# Mutating a nanobody against an ArnR1-like protein

The target is an ArnR1-like winged helix-turn-helix domain-containing protein from the TACK group.

Target sequence: MTHEYRDRIYIRKDIILKLTEVGELNQTKLLSYCGLNIVKHKEILDDLEAKGFIEKFAEEWGSKSVTKYRVTEKGRQFSKMILEPYEEMFPRRGNKVS

Starting nanobody, numbered sequentially along the chain: QVQLQESGGGLVQAGGSLRLSCAASGRTFGIIMMGWYRQAPGKERELVATIFSDGVPYYADSVRGRFTIARDNAKNTVYLQMNSLNPEDTAVYYCNATVFLGGGGVLKDYWGQGTQVTVSS

Here is the predicted structure of the unmutated complex.
Amino acid sequence: MTHEYRDRIYIRKDIILKLTEVGELNQTKLLSYCGLNIVKHKEILDDLEAKGFIEKFAEEWGSKSVTKYRVTEKGRQFSKMILEPYEEMFPRRGNKVS
Amino acid sequence: QVQLQESGGGLVQAGGSLRLSCAASGRTFGIIMMGWYRQAPGKERELVATIFSDGVPYYADSVRGRFTIARDNAKNTVYLQMNSLNPEDTAVYYCNATVFLGGGGVLKDYWGQGTQVTVSS
């Protein structure tokens, strides 16, 4: 229970940070960059969108439309106020470069 | 836990104004964000406006410039001033509070019962 919730909060942070770093990503690239699985983690993406932390938009690619994600100003605020302080207090499996 | 009590909905003519209120009670100390969502018949619930505990507001594009959200932290109450209403604003408006349980890293949402806003032409 507690470990599952911690994993989900770190996943939220990873999604928001990756979109902040890259700008915008389609779902496949976003999931790949964050090490995520659509079946397991779709609800997390849906929740972030429902709360307005990320937004979906369509980008036209010739005759096809591709769904992409980007972070909102609200999402950046949430990361700064909540997610960054949480990981400082409860680092996941040790820092990569520290 | 957290209970949310909404008030201020009703019937108003296009161009009119309404002010919604939502008071939070119970274990309110962990609330990081409060706000308003709305759901029109046959549509999904959508974000209208939210405000972080530090007072920073956020608005959906459809209401920016017409709606103002404000928070009274002492009363754990959020207000939505809705001006220049049009029929497309007709919906059930739901108050939301998001609580962050820091020790477990958990986000939990609490919802009010909803208040009907009807804008007639």

Every structure and binding effect described here is computed, and none has been measured.

## Step 1: I32F

The nanobody's I32, in CDR1, rests against F78 and I82, two hydrophobic residues on a target helix. Changing it to phenylalanine is predicted to boost binding, and I32F becomes the running best.

F32 keeps both partners, and the nanobody's Y58 picks up a contact with target E73. The broad aromatic ring probably covers this greasy patch more fully than isoleucine does.

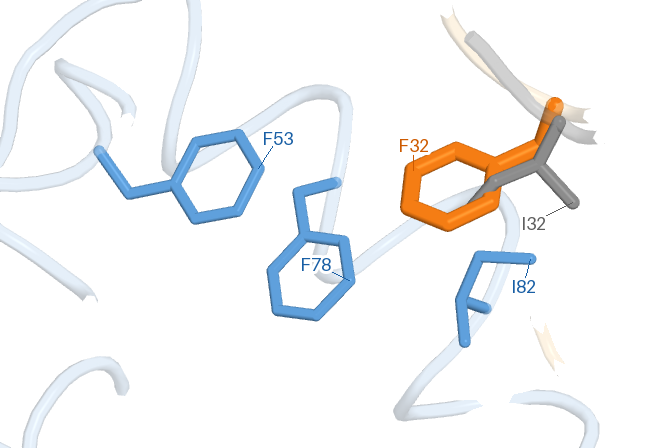
I32F beside target F53, F78 and I82, with the old side chain in gray, the new one in orange and target residues in blue. Each close-up shows one of several predicted models, with close polar atoms joined by dashes; the text counts only contacts that most of the models share.

## Step 2: T50M

In CDR2, T50 lies against the target's K74 and hydrogen-bonds to it. Methionine here is expected to hurt badly, so the threonine stays.

The variant has no reliable binding pose. Methionine lacks the hydroxyl that accepts a hydrogen bond from lysine, and its longer chain may also crowd the site.

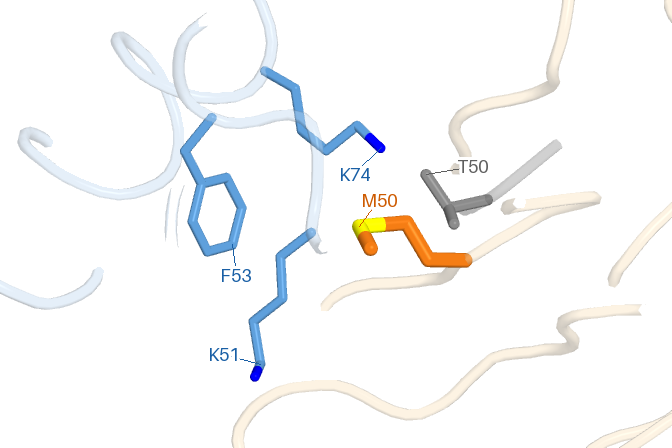
T50M with target K51, F53 and K74.

## Step 3: G103I

G103, in CDR3, only grazes the target's R6. Isoleucine leaves predicted binding about the same, and the mutation is not kept.

I103 finds no lasting partner. Nearby, the nanobody's G105 gains a backbone hydrogen bond to target Y86 and its L107 reaches target I9, while its V106 loses target Y5. These shifts may simply cancel out.

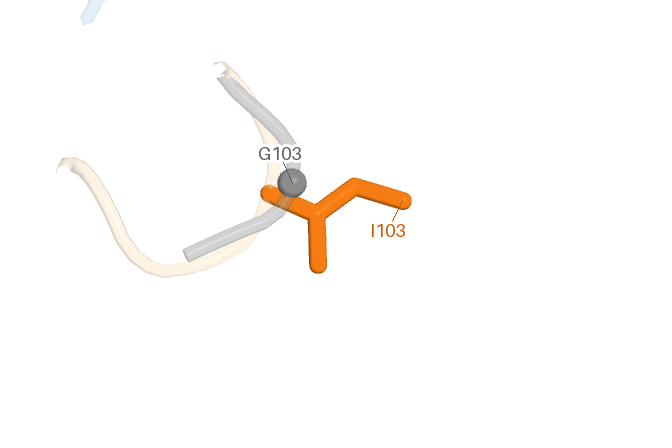
G103I, with no target residue close enough to be drawn.

## Step 4: F32M

Back in CDR1, the ring of F32 covers target F78 and I82. The methionine variant is far inferior by the score, and F32 remains.

The model can no longer place the nanobody with confidence. Methionine is hydrophobic too, so greasiness alone seems insufficient. Phenylalanine and isoleucine are both less flexible, which may suit this patch.

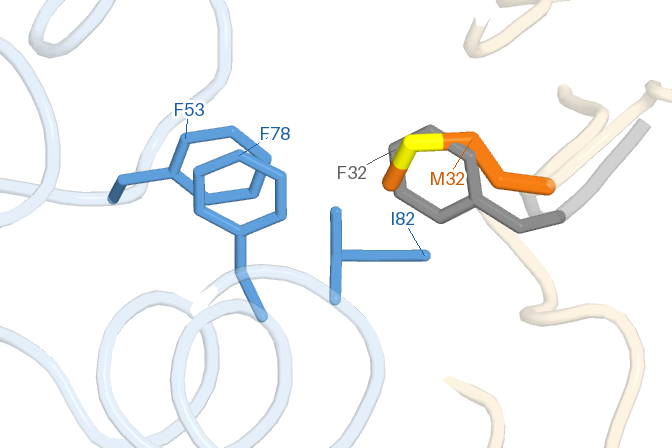
F32M with target F53, F78 and I82.

## Step 5: F52Q

The nanobody's F52, in CDR2, lies along a target helix, touching K74, Q77, F78 and M81. Glutamine is predicted to diminish binding sharply and is dropped.

No dependable complex emerges. A flexible polar amide is probably a poor substitute for a ring that meets both hydrophobic side chains and the carbon stems of polar ones.

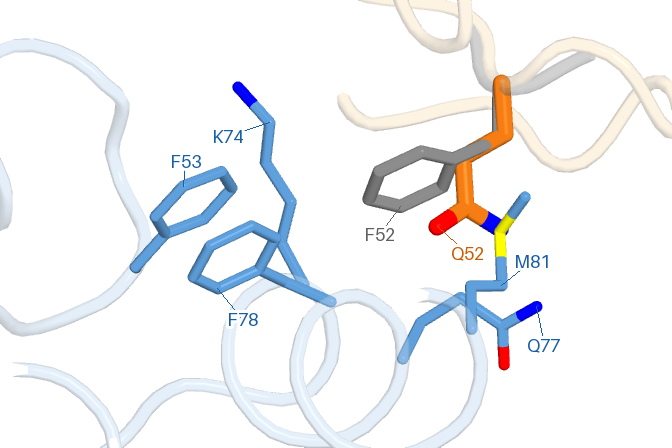
F52Q laid onto the earlier design's pose, with target F53, K74, Q77, F78 and M81.

## Step 6: F100Y

F100, in CDR3, nestles against target I9, I82 and Y86. Tyrosine adds only a hydroxyl. That change is expected to hurt severely, and the running best keeps its phenylalanine.

The pose becomes uncertain. In such a hydrophobic setting, the hydroxyl may lack either room or a hydrogen-bond partner to make up for the water it sheds.

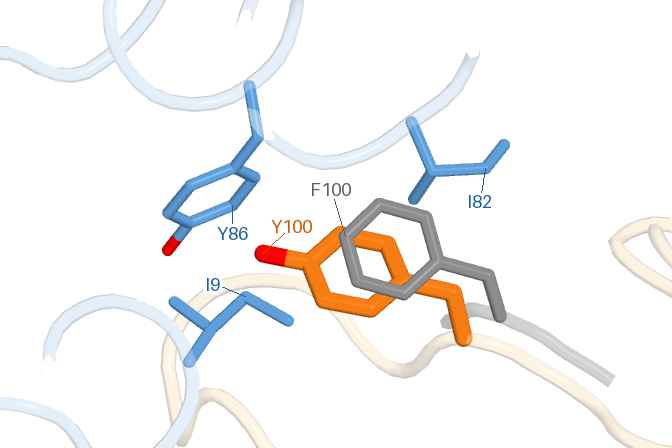
F100Y with target I9, I82 and Y86.

## Step 7: F32A/S53A

Two nanobody residues become alanine: F32, which contacts target F78 and I82, and S53 in CDR2, which just brushes target M81. The pair is far inferior by the score and is set aside.

The prediction settles on no convincing arrangement. Losing the ring is the likelier cause, given step 4, but this variant cannot separate the two mutations.

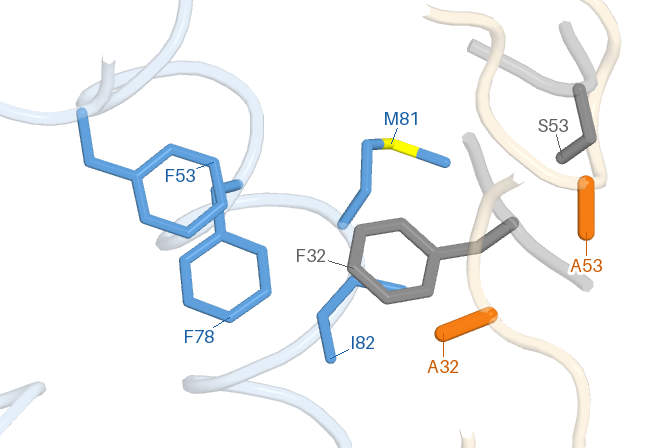
F32A/S53A with target F53, F78, M81 and I82.

## Step 8: F52Y

This mutation keeps the CDR2 ring that sits against target K74, Q77, F78 and M81, and gives it a hydroxyl. It is predicted to diminish binding greatly, so F52 stays.

The binding mode is again unresolved. Taken with the glutamine result, this suggests that the site wants a fully nonpolar side chain, and that aromatic character is not enough.

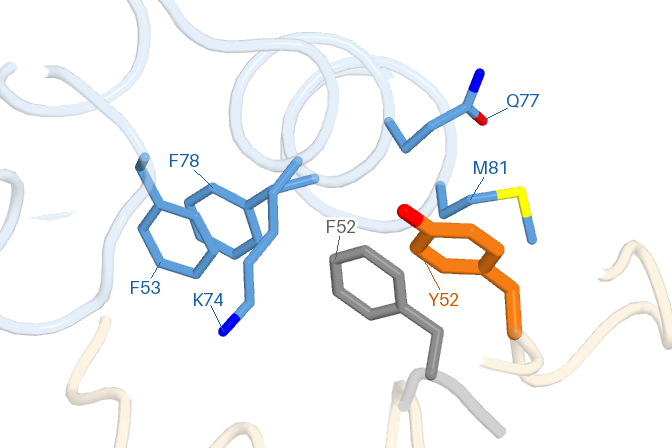
F52Y with target F53, K74, Q77, F78 and M81.

## Step 9: Y58Q/V106L

Y58, in CDR2, leans on target E73 and K74, while V106, in CDR3, touches target Y5. Replacing them with glutamine and leucine is expected to hurt a great deal, and neither is carried forward.

There is no trustworthy pose to inspect. Glutamine gives up a flat surface against two long side chains, and leucine reshapes a hydrophobic contact. Either could be responsible.

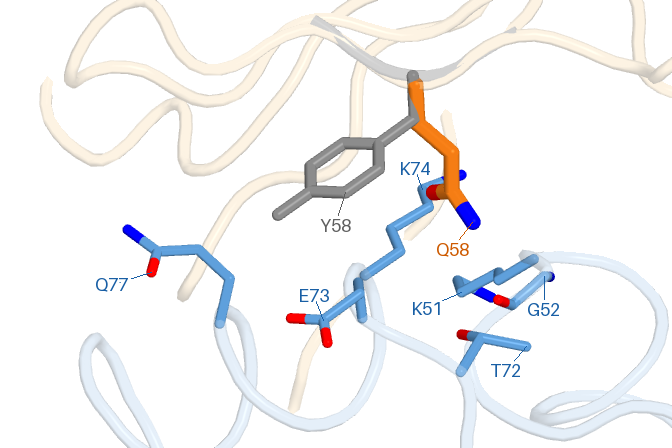
Y58Q laid onto the earlier design's pose, with target residues including E73, K74 and Q77.

## Step 10: T50S/L107I

T50 touches and hydrogen-bonds to target K74, and L107, in CDR3, contacts target R12 and F78. The serine and isoleucine variant is superior by the score, making I32F/T50S/L107I the running best.

S50 keeps the hydrogen bond but gives up the packing against K74. I107 holds on to R12 and F78 and adds target I9, while the nanobody's V106 loses target Y5. The hydroxyl thus appears to be what matters at position 50, and isoleucine may fit better between the target's helices. Neither mutation can be credited alone.

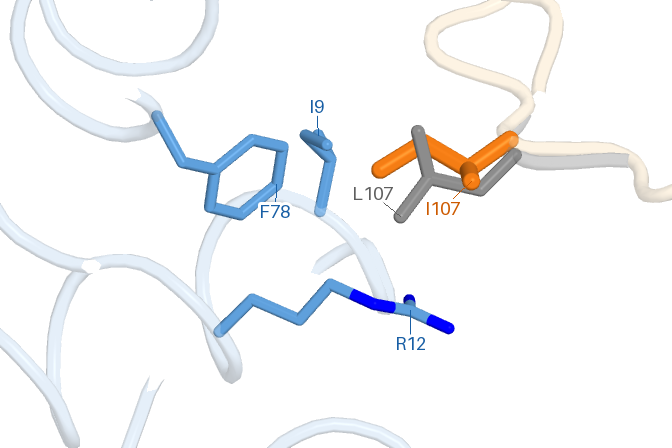
L107I with target I9, R12 and F78.

## Step 11: D109G

D109, in CDR3, has mixed surroundings: it forms a salt bridge with target K51 but sits near the like-charged target D47. Glycine is predicted to diminish binding steeply, and the aspartate is retained.

The nanobody loses its well-defined placement. The salt bridge probably outweighs the repulsion, although glycine could also loosen the base of the loop.

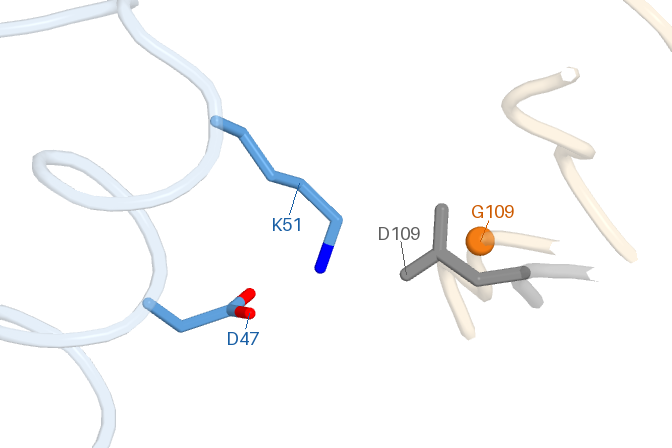
D109G with target D47 and K51.

## Step 12: S53N/F100R

The nanobody's S53 makes only glancing contact with target M81, whereas its F100 sits against target I9, I82 and Y86. Asparagine and arginine together are far inferior by the score, so both are discarded.

No credible docking remains. Putting a charge where even tyrosine is poorly tolerated is a plausible cause, though a contribution from S53N cannot be excluded.

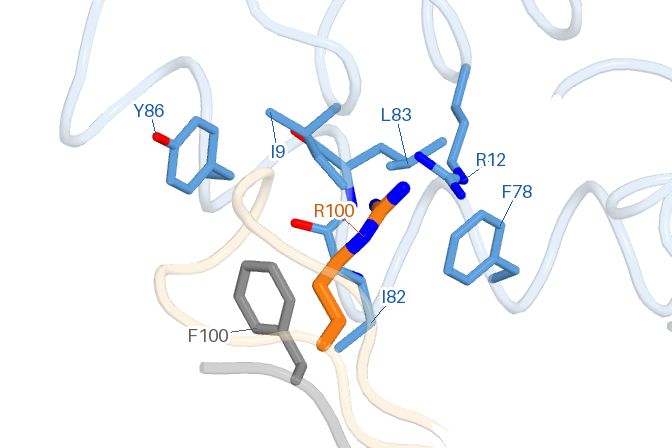
F100R laid onto the earlier design's pose, with target residues including I9, I82 and Y86.

## Step 13: Y58L/G105T

Here leucine replaces Y58, the neighbor of target E73 and K74, and threonine replaces CDR3's G105, which skims target I9 and Y86. The combination is expected to hurt substantially and is not adopted.

The modelled pose is unreliable. One mutation removes a ring, and the other adds a branched side chain where the loop may need flexibility. This pair alone cannot show which matters.

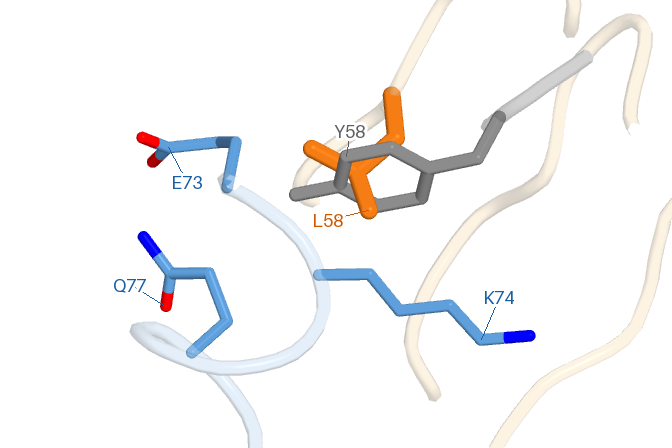
Y58L with target E73, K74 and Q77.

## Step 14: Y58L

Now the tyrosine against target E73 and K74 becomes leucine with no other change. This is predicted to diminish binding heavily, and Y58 stays.

Once more the complex is poorly defined. Y58L is therefore enough to account for step 13, leaving the effect of G105T unknown. A flat ring probably supports the glutamate and lysine side chains in a way leucine cannot, which would also fit the glutamine variant in step 9.

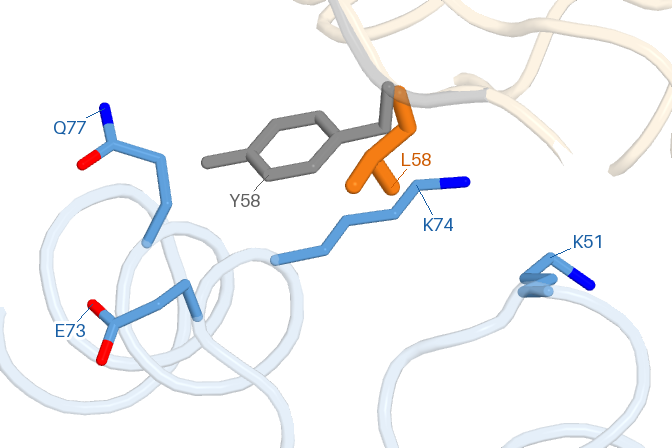
Y58L laid onto the earlier design's pose, with target K51, E73, K74 and Q77.

## Step 15: G104R

G104, in CDR3, has only faint contact with target D7 and Y86. Arginine is expected to help, and it joins I32F/T50S/L107I in the running best.

R104 reaches the target's N-terminal M1. The nanobody's V106 regains target Y5, while its M33 loses a contact with target K51. No salt bridge appears for the arginine, so the benefit may come from its reach and from a resettling of the loop.

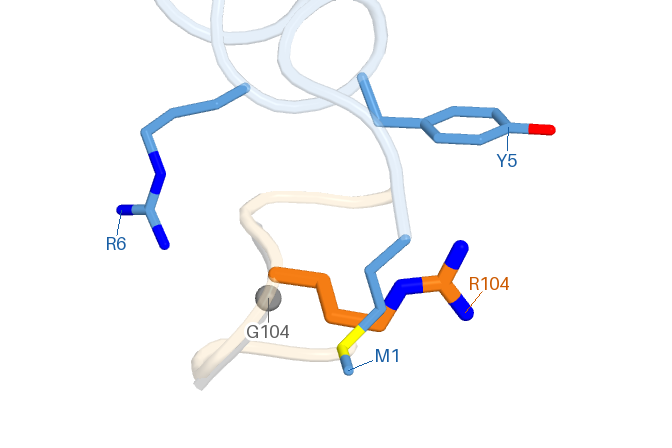
G104R with target M1, Y5 and R6.

## Step 16: G102K

Two residues earlier in CDR3, G102 lightly touches target Y86 and F90. Lysine is far inferior by the score, so the glycine remains.

K102 does lie against Y86, and the contacts do not explain the loss. The loop may need a backbone shape that glycine adopts more easily.

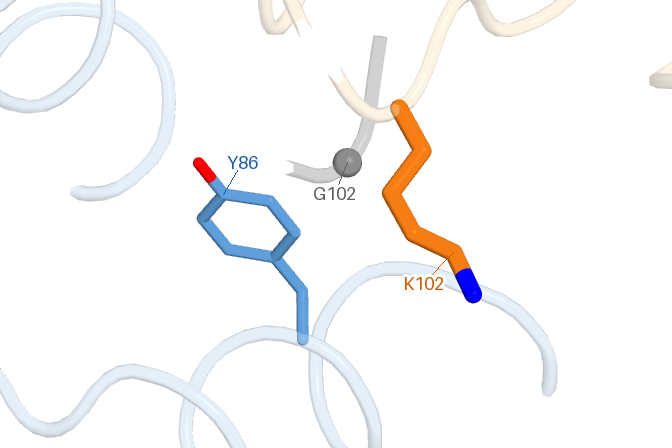
G102K with target Y86.

## Step 17: F32I/G103I

In the running best, F32 contacts target F78, M81 and I82, and the backbone of G103 hydrogen-bonds to target R6. Turning both into isoleucine is predicted to diminish binding markedly, and neither change is kept.

I32 still meets F78 and I82 but misses M81. I103 loses the hydrogen bond and merely brushes target Y86. Both positions give something up, so either could contribute.

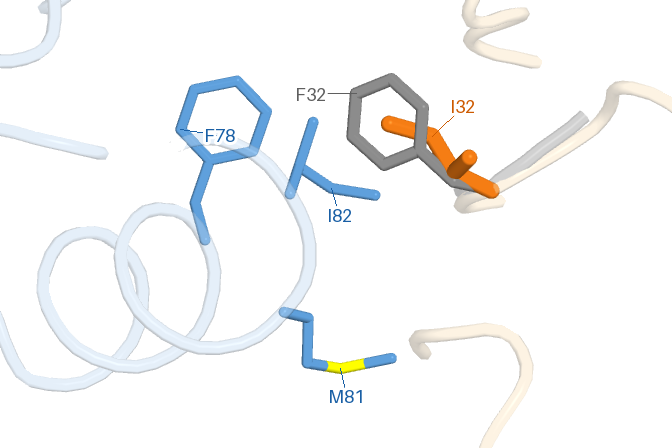
F32I with target F78, M81 and I82.

## Step 18: G103I

This time only G103, with its backbone hydrogen bond to target R6, is mutated. Isoleucine is expected to hurt considerably, and the running best is unchanged.

The bond disappears, leaving just a slight touch on target Y86, so this mutation could explain step 17 by itself. It was neutral in step 3, when G103 only grazed R6. The intervening mutations seem to have given the glycine a job, showing how a substitution's effect can depend on the rest of the design.

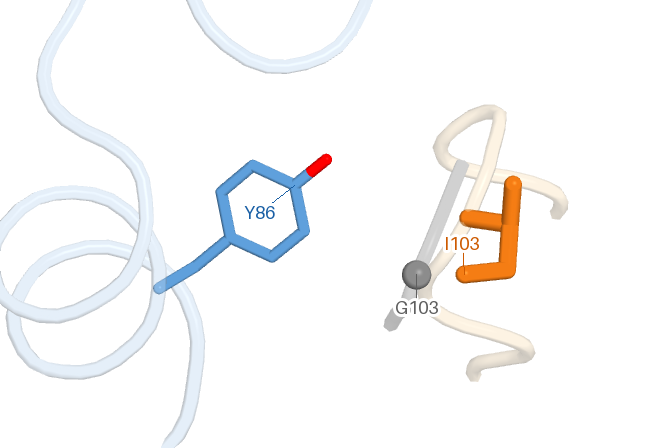
G103I with target Y86.

## Step 19: M33L

M33, in CDR1, rests on the target's loop residue F53. Leucine is inferior by the score, and methionine is retained.

L33 keeps F53 and adds target K74, so lost contacts do not explain the result. The unbranched methionine may simply fit the space more comfortably.

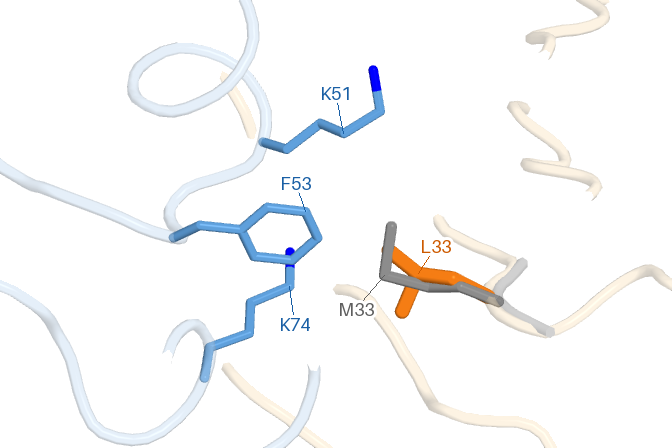
M33L with target K51, F53 and K74.

## What this target wants

The best design overall is the one from step 15, I32F/T50S/G104R/L107I. It has a confidently modelled interface and is predicted to bind far better than the starting nanobody.

Final sequence: QVQLQESGGGLVQAGGSLRLSCAASGRTFGIFMMGWYRQAPGKERELVASIFSDGVPYYADSVRGRFTIARDNAKNTVYLQMNSLNPEDTAVYYCNATVFLGGRGVIKDYWGQGTQVTVSS

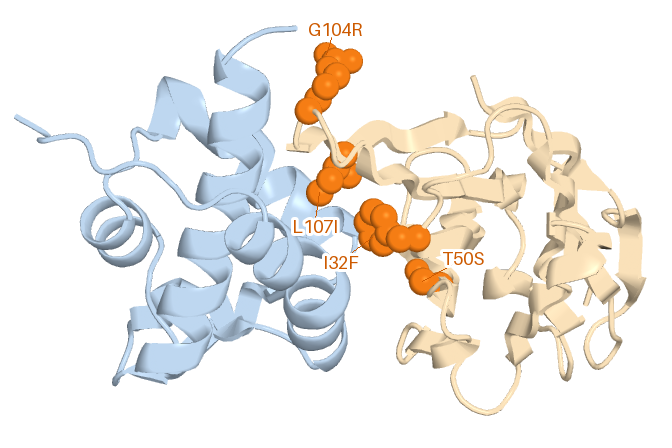
The final complex, with the target in pale blue, the nanobody in pale orange and the side chains that differ from the start as orange spheres.

The predictions favor a hydrophobic center built from the nanobody's F32, F52 and F100, which together cover target I9, F78, M81, I82 and Y86. Its I107 adds packing against target I9, R12 and F78, and methionine is preferred to leucine at position 33, beside target F53.

Around that center, they favor a small hydroxyl side chain at nanobody position 50 for target K74, a tyrosine at 58 against target E73 and K74, and an aspartate at 109 for target K51. Hydrogen bonds from the nanobody's D54 to target Q77 and from its framework Y37 to the backbone of target A50 are also present, though neither position was varied. In CDR3, the preference is for glycines at 102 and 103, followed by an arginine at 104 that reaches the target's N-terminus.

The changes to avoid, by these predictions, are polar groups at nanobody positions 52 and 100, even a single hydroxyl, and methionine at 32 or 50. Removing the ring at 58 or the charge at 109 is also disfavored, as are bulky side chains at 102 and 103 in the final loop.